The target is an LLM class flavin-dependent oxidoreductase from Acidimicrobiia.

Target sequence: MADTGRDTPRPRLGVALACGPSDAVALAVEAERAGFDSVWTTEFSWRSATAPMAAIATATDRVAVGSAIAYALGRSPAILAAEARDIDELSDGRLILGLGSAQPARIRRWLGTDPTDIPARVTEVIESVRALWNLGEDPVSYYGRHVRVDIEATSGAYPPRRRDVPILLAAVNRRMLRVAGAVADGLIAHPIVDGSALRELVRPTLDAAAGSAGRTTAPLVAAMVIVVVDGDEERARRNAASQIAFYAQHPAYEPLMAHYGFVGASASIRDAASRGDWDAAVAAVPDPMIDRLSVAGPAGLVKARINARMEASGCDTLILHTPSMLMSDPHARASGDPSSTYRQHASRLIDAFAVSPRR

Starting minibinder sequence: SDEEKEELAEKFFEKLKEIYEDFFDKFEGEDLWDLDEDDYYEFYDKLDDLIMDYIKKGGKDPVVMFLLMLLAQVF

Here is the predicted structure of the unmutated complex.
């Protein structure tokens, strides 16, 4: 009892649901039963983050329902604000709205919107969404460089369940980290950001931006970690390495590779991938890199290592992330349906953390 | 033909290597931590064009198709 009481609680434990809506609902129910504190939907070209959140909200009673992430530029701010208040009402106040910008080419080609000036566009989405949660007998007007909202007072409008739904922003580079610290309630960190990078690279920028914006509380952090539960530890490590290899070749993460001392590995991975030799790319992920950027192995080892990470994390929530299309699974590659492999791995992960069921 | 499909996959990987090399050459000597989404626009645009060209030409190599699915899932 070193302190007069614990005022820094342990991080909450979450699980990402990078799958279609039916599986996401089923896995969310499993996660709640297992004792998870939160579940986090994802968005992609053919599936939304928010529709499954609504379904999860009605199918669960306790878990926080988050997105990691919904595309900030994929909907008008008015529709985003409305969806968020609907999900928050349906969940009785359990929504965490996690946003991300997406890559510029996806903004242009998938979302059909302007991919320029992204930090300002995301800022204005967040600000206008919050303004829209005050809509009622008073009108809402917001005039930014990119977002314009003018909505008259609406007779019969009722107040939202909450006007202070947490908004988290996914960010890697310094400009977006400043938006997360200054404008959002906090950050969703990328799965390849470990505790040392969070402390040494991310927090200084994030917290400085919050301070410059006049905030008196530290920004929230939802950290993510690649997790693979498999009784065959070598297979688990290879599946984790496959996801690491995919991220590590991407130039946006080269500063992280430099921080970790893995620039030689990231270069070898890119070289092998550029020759079409994905097996060599995965083999180029060294054991120290697997150990640092993932937790992979039998259920008991995974549980112990995640518990240790939670005690040392420096985050408010740790989100466990199952790699979604595993290169090392021959069934997924042969069938062309990697989602079936995802569901099995996600359920194993959830089961590894299950408490004894109540009678 | 099988030769045409193998050649298509080989050209995909040759172009992918060029895309990586072009990016690191352009930003040689810079602190990559200071780059933002606008700085990555050309890289992502070239990558998406390569992917769409491969698909449009009927490319079906299982390794390439797996990589396309992974590239589409970048967080």
């Amino acid at each position: 009892m070193a302190d007069t009481g614990r005022d820094t609680p342990r991080p909450r434990l979450g699980v990402a649901l990078a799958c279609g809506p039916s599986d996401a609902v089923a896995l969310a129910v499993e996660a709640e039963r297992a004792g998870f504190d939160s579940v986090w939907t994802t968005e992609f070209s053919w599936r939304s983050a928010t529709a499954p959140m609504a379904a999860i909200a009605t199918a669960t009673d306790r878990v926080a329902v988050g997105s990691a992430i919904a595309y900030a530029l994929g909907r008008s701010p008015a529709i985003l604000a409305a969806e968020a208040r609907d999900i928050d009402e349906l969940s009785d106040g359990r929504l965490i709205l996690g946003l991300g910008s997406a890559q510029p080419a996806r903004i242009r080609r998938w979302l059909g919107t302007d991919p320029t000036d992204i930090p300002a566009r995301v800022t204005e989405v967040i600000e206008s969404v919050r303004a829209l949660w005050n809509l009622g007998e008073d009108p809402v007007s917001y005039y930014g460089r990119h977002v314009r909202v003018d909505i008259e007072a609406t007779s019969g409008a009722y107040p939202p369940r909450r006007r202070d739904v947490p908004i988290l922003l996914a960010a890697v580079n310094r400009r977006m980290l400043r938006v997360a610290g200054a404008v959002a309630d906090g950050l969703i960190a990328h799965p390849i950001v470990d505790g040392s990078a969070l402390r040494e690279l991310v927090r200084p920028t994030l917290d400085a931006a919050a301070g410059s914006a006049g905030r008196t509380t530290a920004p929230l952090v939802a950290a993510m970690v690649i997790v693979v539960v498999d009784g065959d530890e070598e297979r688990a490590r290879r599946n984790a390495a496959s996801q690491i290899a995919f991220y590590a070749q991407h130039p946006a993460y080269e500063p992280l590779m430099a921080h970790y001392g893995f620039v030689g590995a990231s270069a070898s991975i890119r070289d092998a991938a550029s020759r079409g030799d994905w097996d060599a790319a995965v083999a180029a992920v060294p054991d120290p890199m697997i150990d640092r950027l993932s937790v992979a192995g039998p259920a008991g080892l995974v549980k112990a290592r995640i518990n240790a990470r939670m005690e040392a994390s420096g985050c408010d929530t740790l989100i466990l992330h199952t790699p979604s299309m595993l290169m090392s699974d021959p069934h997924a590659r042969a069938s062309g349906d990697p989602s079936s492999t995802y569901r099995q791995h996600a359920s194993r992960l959830i089961d590894a953390f299950a408490v004894s069921p109540r009678r | 033909s099988d030769e045409e499909k193998e050649e298509l996959a080989e050209k995909f990987f040759e172009k992918l290597k060029e895309i990586y090399e072009d990016f690191f050459d352009k930003f040689e000597g810079e602190d990559l931590w200071d780059l933002d989404e606008d700085d990555y626009y050309e890289f992502y645009d070239k990558l998406d064009d390569l992917i769409m060209d491969y698909i449009k030409k009927g490319g079906k190599d299982p390794v390439v198709m797996f990589l396309l699915m992974l590239l589409a899932q970048v967080f």

All structures and changes in binding described here are computed predictions, not laboratory measurements.

The first variant is K17N/W33H. Binder K17, in helix 1, rests against target S274, while W33, in the following loop, lies among target R174, L201, P255 and L256. Applied to this binder, the pair is predicted to be neutral for binding, so the start remains the best design so far. N17 hydrogen-bonds to target S274, and H33 gives up target L256 but hydrogen-bonds to R174 and the V172 backbone. The new polar contacts may make up for the smaller ring.

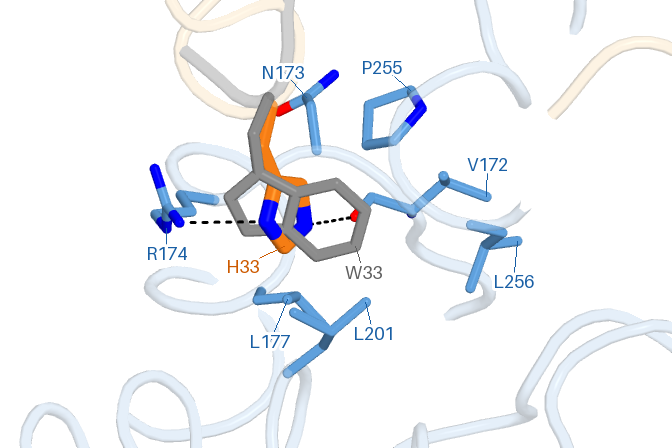
Binder W33H, with the old side chain in gray, the new one in orange, and target residues including V172, R174, L201 and P255 in blue. Dashes in these pictures mark polar contacts in a single prediction; a bond that most other predictions lack is treated as absent in the text.

F75Y adds a hydroxyl to the binder's C-terminal residue, which sits in a pocket formed by target I69, A170, H190, P191 and M224. Compared with the best design so far, it produces equivalent predicted binding and is not kept. The tyrosine leaves those residues and lies against target A102. The largely nonpolar pocket may disfavor a hydroxyl, though the contacts do not explain why leaving it costs nothing.

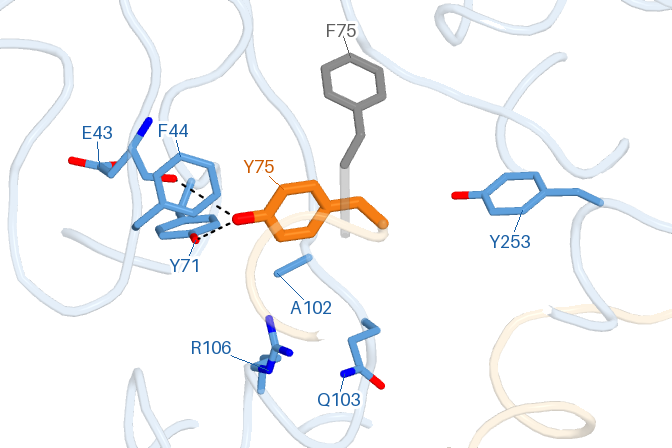
Binder F75Y, shown with target F44, A102, Q103 and Y253.

L35S/L67I changes a binder loop leucine that grazes target N173 and a helix 3 leucine that leans on target W278. According to the prediction, this variant binds worse than the best design so far, and it is dropped. Neither new residue keeps a consistent contact with the target. The β-branched isoleucine may fit poorly against target W278, or serine may leave the binder's loop less well supported; the two effects cannot be separated.

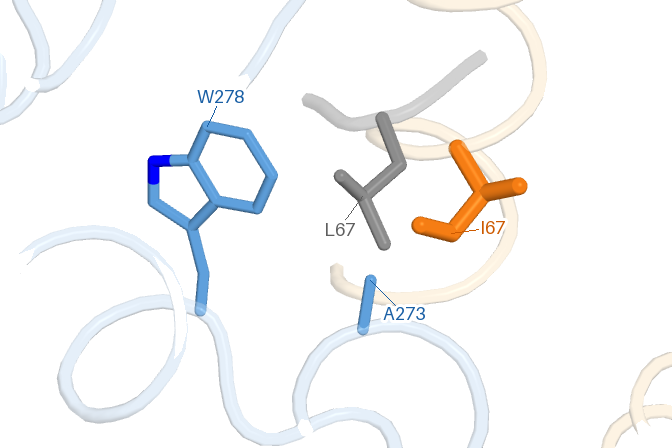
Binder L67I, shown with target A273 and W278.

Q73S shortens a helix 3 glutamine that lies against target F44. Carrying it, the binder forms an interaction expected to match that of the best design so far, and Q73 stays. The serine only brushes target F246, which suggests that the glutamine's contact contributes little in this background.

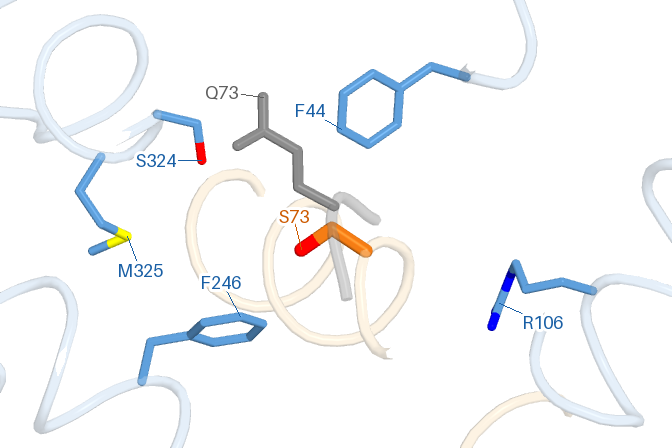
Binder Q73S, with target F44, F246 and S324 nearby.

F13L replaces a helix 1 ring that covers target S274, R275 and G276. The computed verdict is reduced binding, so F13 is retained. Leucine touches the same residues, although binder Y41 loses its hydrogen bond to target R108. A flat ring probably covers the backbone around this glycine better than a branched aliphatic group does.

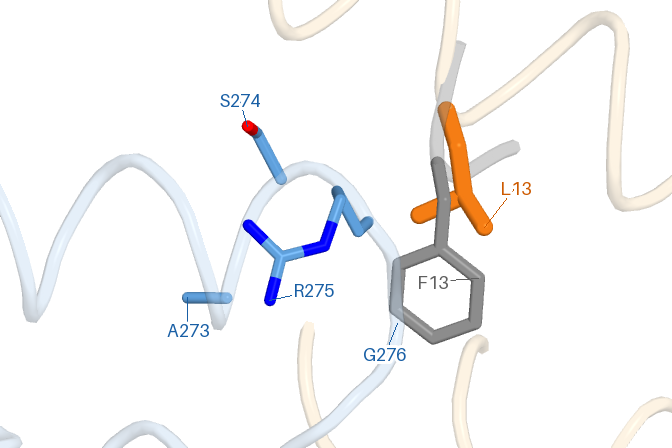
Binder F13L beside target S274, R275 and G276.

F13Y/A72M revisits that ring and also enlarges binder A72, which meets target F44 and W110 from helix 3. Together the replacements are predicted to be neutral for binding, and neither is carried forward. Y13 keeps the phenylalanine's contacts, consistent with a preference for an aromatic ring here. M72 only skims target F44 and R106, so its extra length seems to find little use.

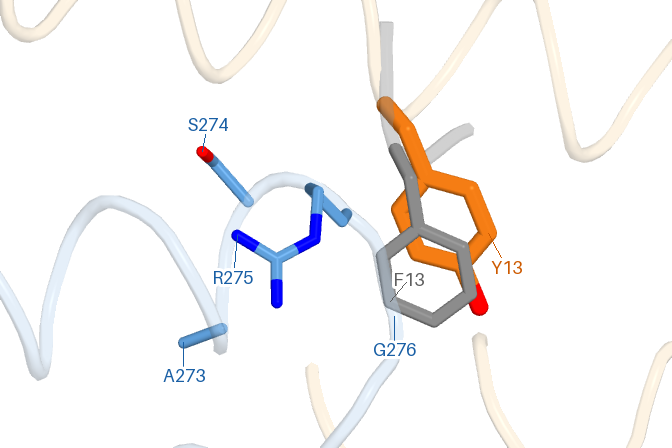
Binder F13Y beside the target stretch from A273 to G276.

In Y40F/A72D, the binder's helix 2 tyrosine against target P251 and A252 loses its hydroxyl, and the alanine beside target F44 and W110 becomes acidic. Compared with the best design so far, this produces tighter predicted binding, and both replacements are carried forward. F40 keeps the same partners, D72 stays against target F44 and forms a salt bridge with R106, and binder M69 now reaches target F246. Pairing a carboxylate with that arginine is a plausible source of the gain, but phenylalanine may also suit its nonpolar patch, and neither replacement is tested alone.

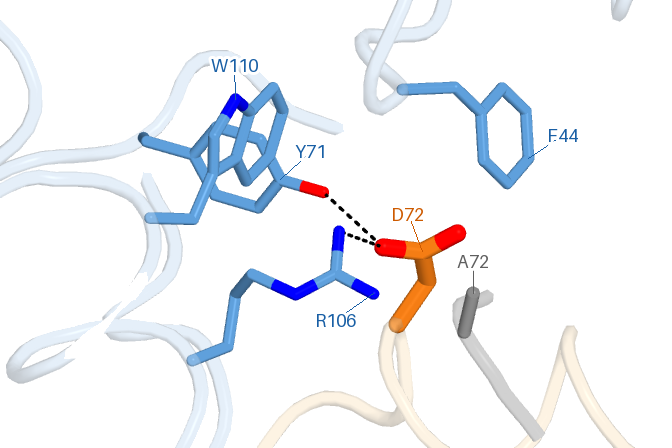
Binder A72D with target F44, R106 and W110, the old binder laid onto the new pose.

W33Y/D45S alters the binder's loop tryptophan, set among target R174, L201, P255 and L256, and a helix 2 aspartate paired with target R108. According to the prediction, the variant binds no differently from the best design so far, and it is set aside. Y33 occupies much the same site, touching target L177 and hydrogen-bonding to the L201 backbone, while S45 loses the salt bridge. Either that bridge is worth little or the tyrosine compensates for it.

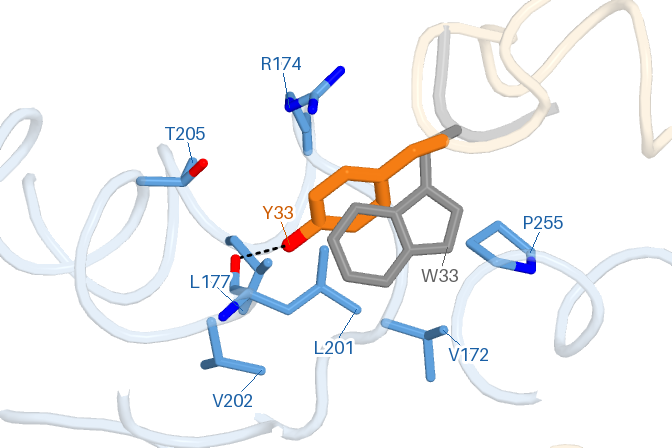
Binder W33Y among target R174, L177, L201 and P255.

D31Y removes a binder loop carboxylate that forms a salt bridge with target R174. With this replacement, the modelled interaction is weaker than that of the best design so far, so D31 stays. The tyrosine finds no lasting partner, and the hydrogen bond from binder Y41 to target R108 and the salt bridge from binder D72 to target R106 also disappear. Losing negative charge beside an arginine-rich surface is the likely cost.

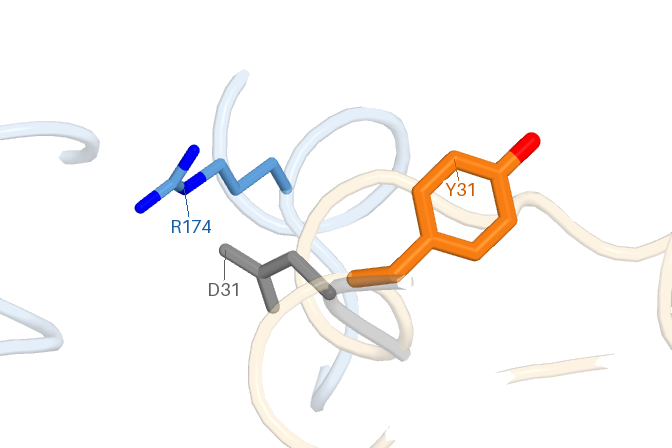
Binder D31Y and target R174.

E37T/D45F changes two acids in binder helix 2, the first lightly touching target I118 and P119, the second paired with target R108. The predicted verdict is unchanged binding, and the variant is not kept. T37 meets target I118 and hydrogen-bonds to N173, while F45 lies across target P104, A105 and R108. The added packing may roughly offset the lost polar contacts with that arginine.

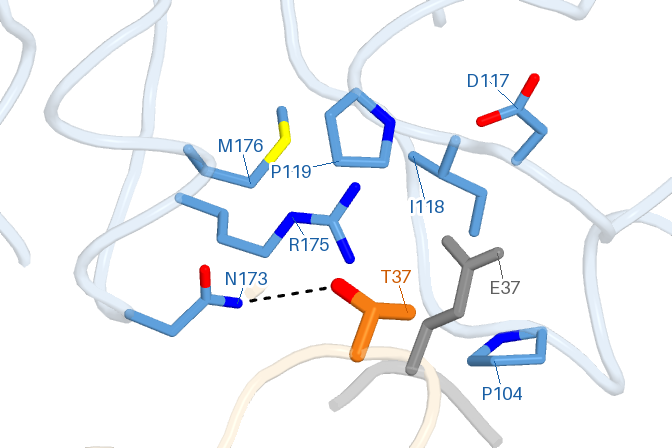
Binder E37T, shown with target I118, P119, N173 and R175.

F75W enlarges the binder's terminal ring, which in the best design so far makes only glancing contact with target S101, A102 and A170 through V172. Applied to this binder, it is predicted to be neutral for binding, and the variant is set aside. The indole settles into the pocket against target I69, A170, V172, H190 and P191. These fuller contacts do not explain the lack of a gain.

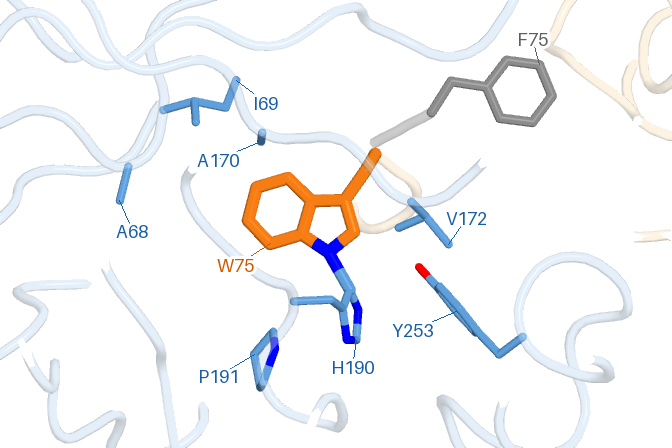
Binder F75W with target I69, A170, V172, H190 and P191.

L32W/L70M replaces a binder loop leucine on target E254 and P255 and a helix 3 leucine on target F246 and H250. Set against the best design so far, the pair gives equivalent computed binding, and both leucines stay. Each new residue keeps the old partners, with W32 also reaching target P251. These positions appear to tolerate other hydrophobic shapes.

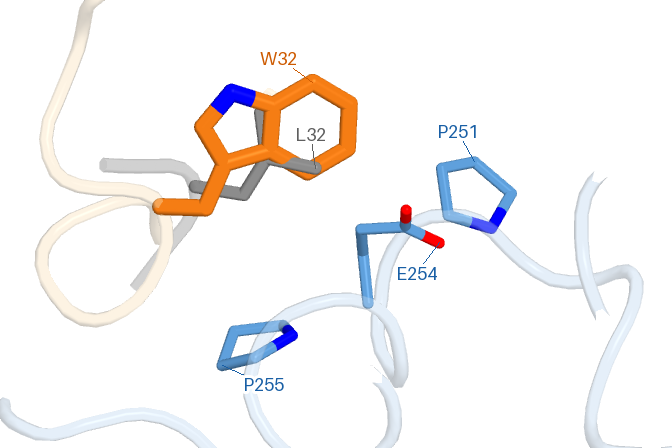
Binder L32W beside target P251, E254 and P255.

Y44N/F75W again replaces the loosely held terminal phenylalanine, now along with a helix 2 tyrosine that contacts target Q103 and P104 and hydrogen-bonds to H250. According to the prediction, this variant binds better than the best design so far, and it takes that place. N44 preserves the hydrogen bond. W75 is enclosed by target A170, V172, I188, A189, H190, P191 and M224, with its backbone hydrogen-bonded to target Y253. Binder L70 also gains target Y247 and Q249, and binder V74 gains target H250, although binder D31 loses its salt bridge. Since F75W alone is neutral on the same background, Y44N matters, by itself or in concert with it. The smaller residue may give the end of helix 3 room to settle and seat the indole more deeply.

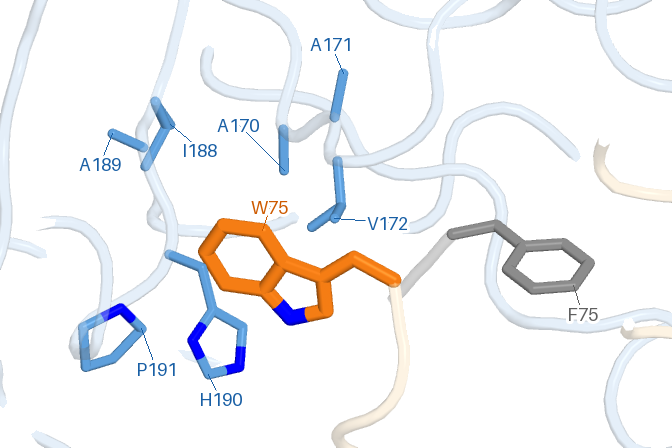
Binder F75W with target A170, V172, I188, A189, H190 and P191.

D38Q neutralizes a helix 2 aspartate that only grazes target R175. Carrying it, the binder forms an interaction predicted to be stronger than that of the best design so far, and the replacement is carried forward. Q38 has no persistent contact with the target, and binder D36 loses its contact with target R175, so the interface offers no explanation. Glutamine's greater helix propensity is one possibility.

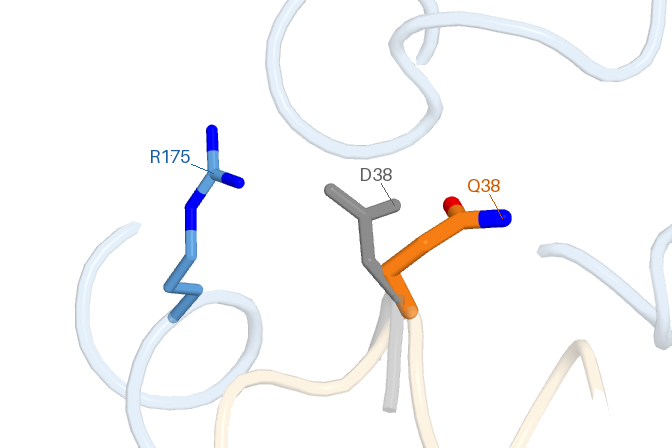
Binder D38Q and target R175.

E6K/M69S reverses a helix 1 charge that has no regular target partner and shortens a helix 3 methionine lying against target F246 and P338. The computed verdict is reduced binding, and the variant is dropped. K6 likewise stays clear of the target, while S69 just brushes target F246 and M325. Lost hydrophobic packing is the more direct explanation, though added positive charge could contribute.

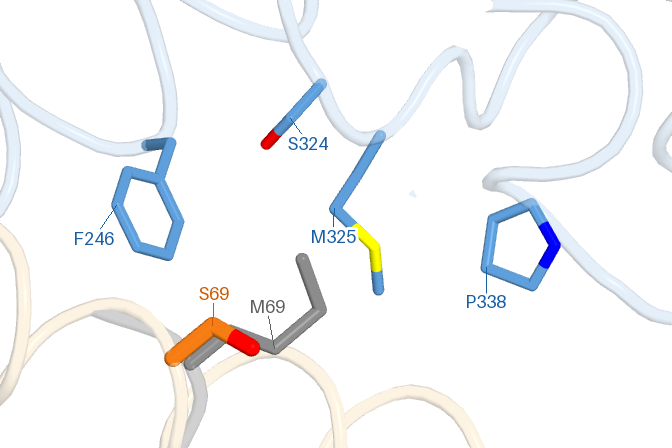
Binder M69S, shown with target F246, M325 and P338.

E37Q/W75M changes a binder glutamate that now forms a salt bridge with target R175, together with the tryptophan filling the pocket around target A170 and P191. The pair is predicted to be strongly detrimental to binding and is not kept. Q37 still touches target N173 and R175 but cannot make the salt bridge, and M75 retains only target A170. An underfilled pocket probably accounts for much of the loss, although the missing charge may share in it.

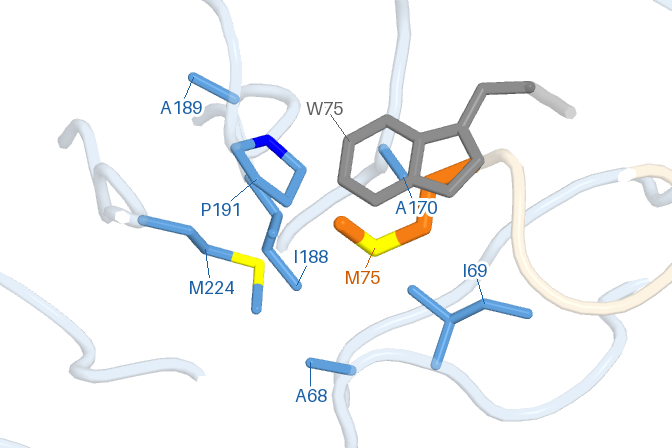
Binder W75M with target A170, I188, P191 and M224.

F40W/W75K enlarges the binder ring on target P251 and A252 and puts lysine in place of the pocket tryptophan. Compared with the best design so far, it produces far looser predicted binding and is dropped. W40 keeps the same partners, but K75 merely skirts target A102, A170 and V172. The binder shifts on the target, and its E37 loses the salt bridge to target R175. The cost of burying a charge in a nonpolar pocket is a likely cause, though the bulk of W40 may also contribute.

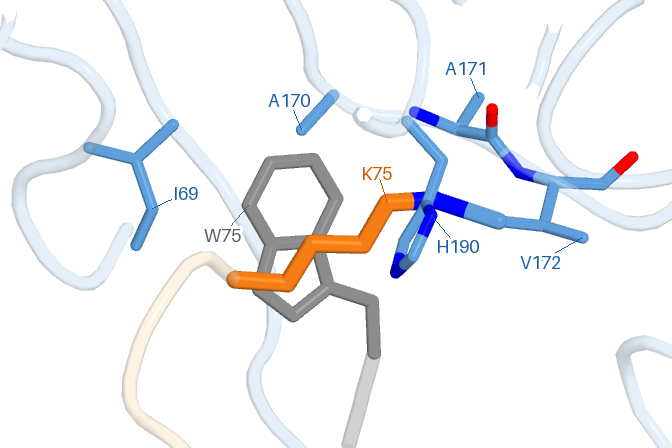
Binder W75K with target I69, A170, V172 and H190, the old binder laid onto the new pose.

The best design overall is the D38Q variant, which carries D38Q/Y40F/Y44N/A72D/F75W relative to the start. It is predicted to bind far better than the starting design, and its interface is modelled with confidence.

Final sequence: SDEEKEELAEKFFEKLKEIYEDFFDKFEGEDLWDLDEQDFYEFNDKLDDLIMDYIKKGGKDPVVMFLLMLLDQVW

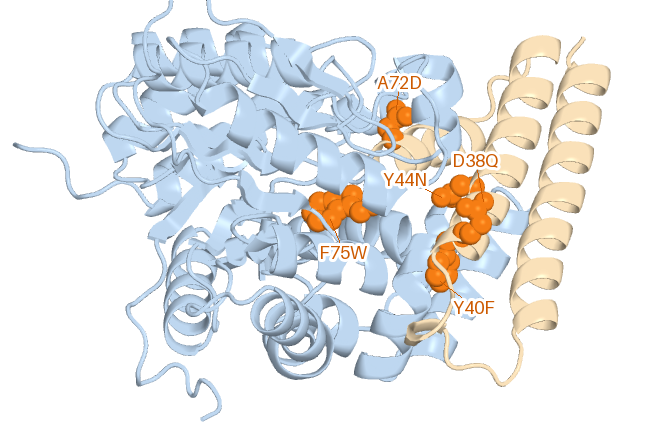
The whole final complex, with the target in pale blue, the binder in pale orange, and side chains that differ from the start as orange spheres.

For this target, the predictions favor a large aromatic residue at binder position 75, reaching the pocket lined by target A170, V172, I188 through P191 and M224. Tryptophan does best when accompanied by a small hydrogen-bonding residue, asparagine, at binder position 44. Around that anchor they favor an aromatic ring at binder 13 over target S274 through G276, phenylalanine at binder 40 on target P251 and A252, and hydrophobic side chains at binder 69 and 70 against target F246. Acids suit the target's arginines, with binder D72 paired to R106, D34 to R174 and E37 to R175, although the benefit of D72 is seen only together with F40. At binder 38, where aspartate makes no such pair, glutamine is preferred.

Binder positions 17, 32, 33, 45 and 73 appear tolerant of the replacements tried. The predictions disfavor leucine at 13 and tyrosine in place of the acid at 31, as well as the pairs L35S/L67I and E6K/M69S. They weigh most heavily against the variants that put methionine or lysine at 75, each of which also carries a second replacement.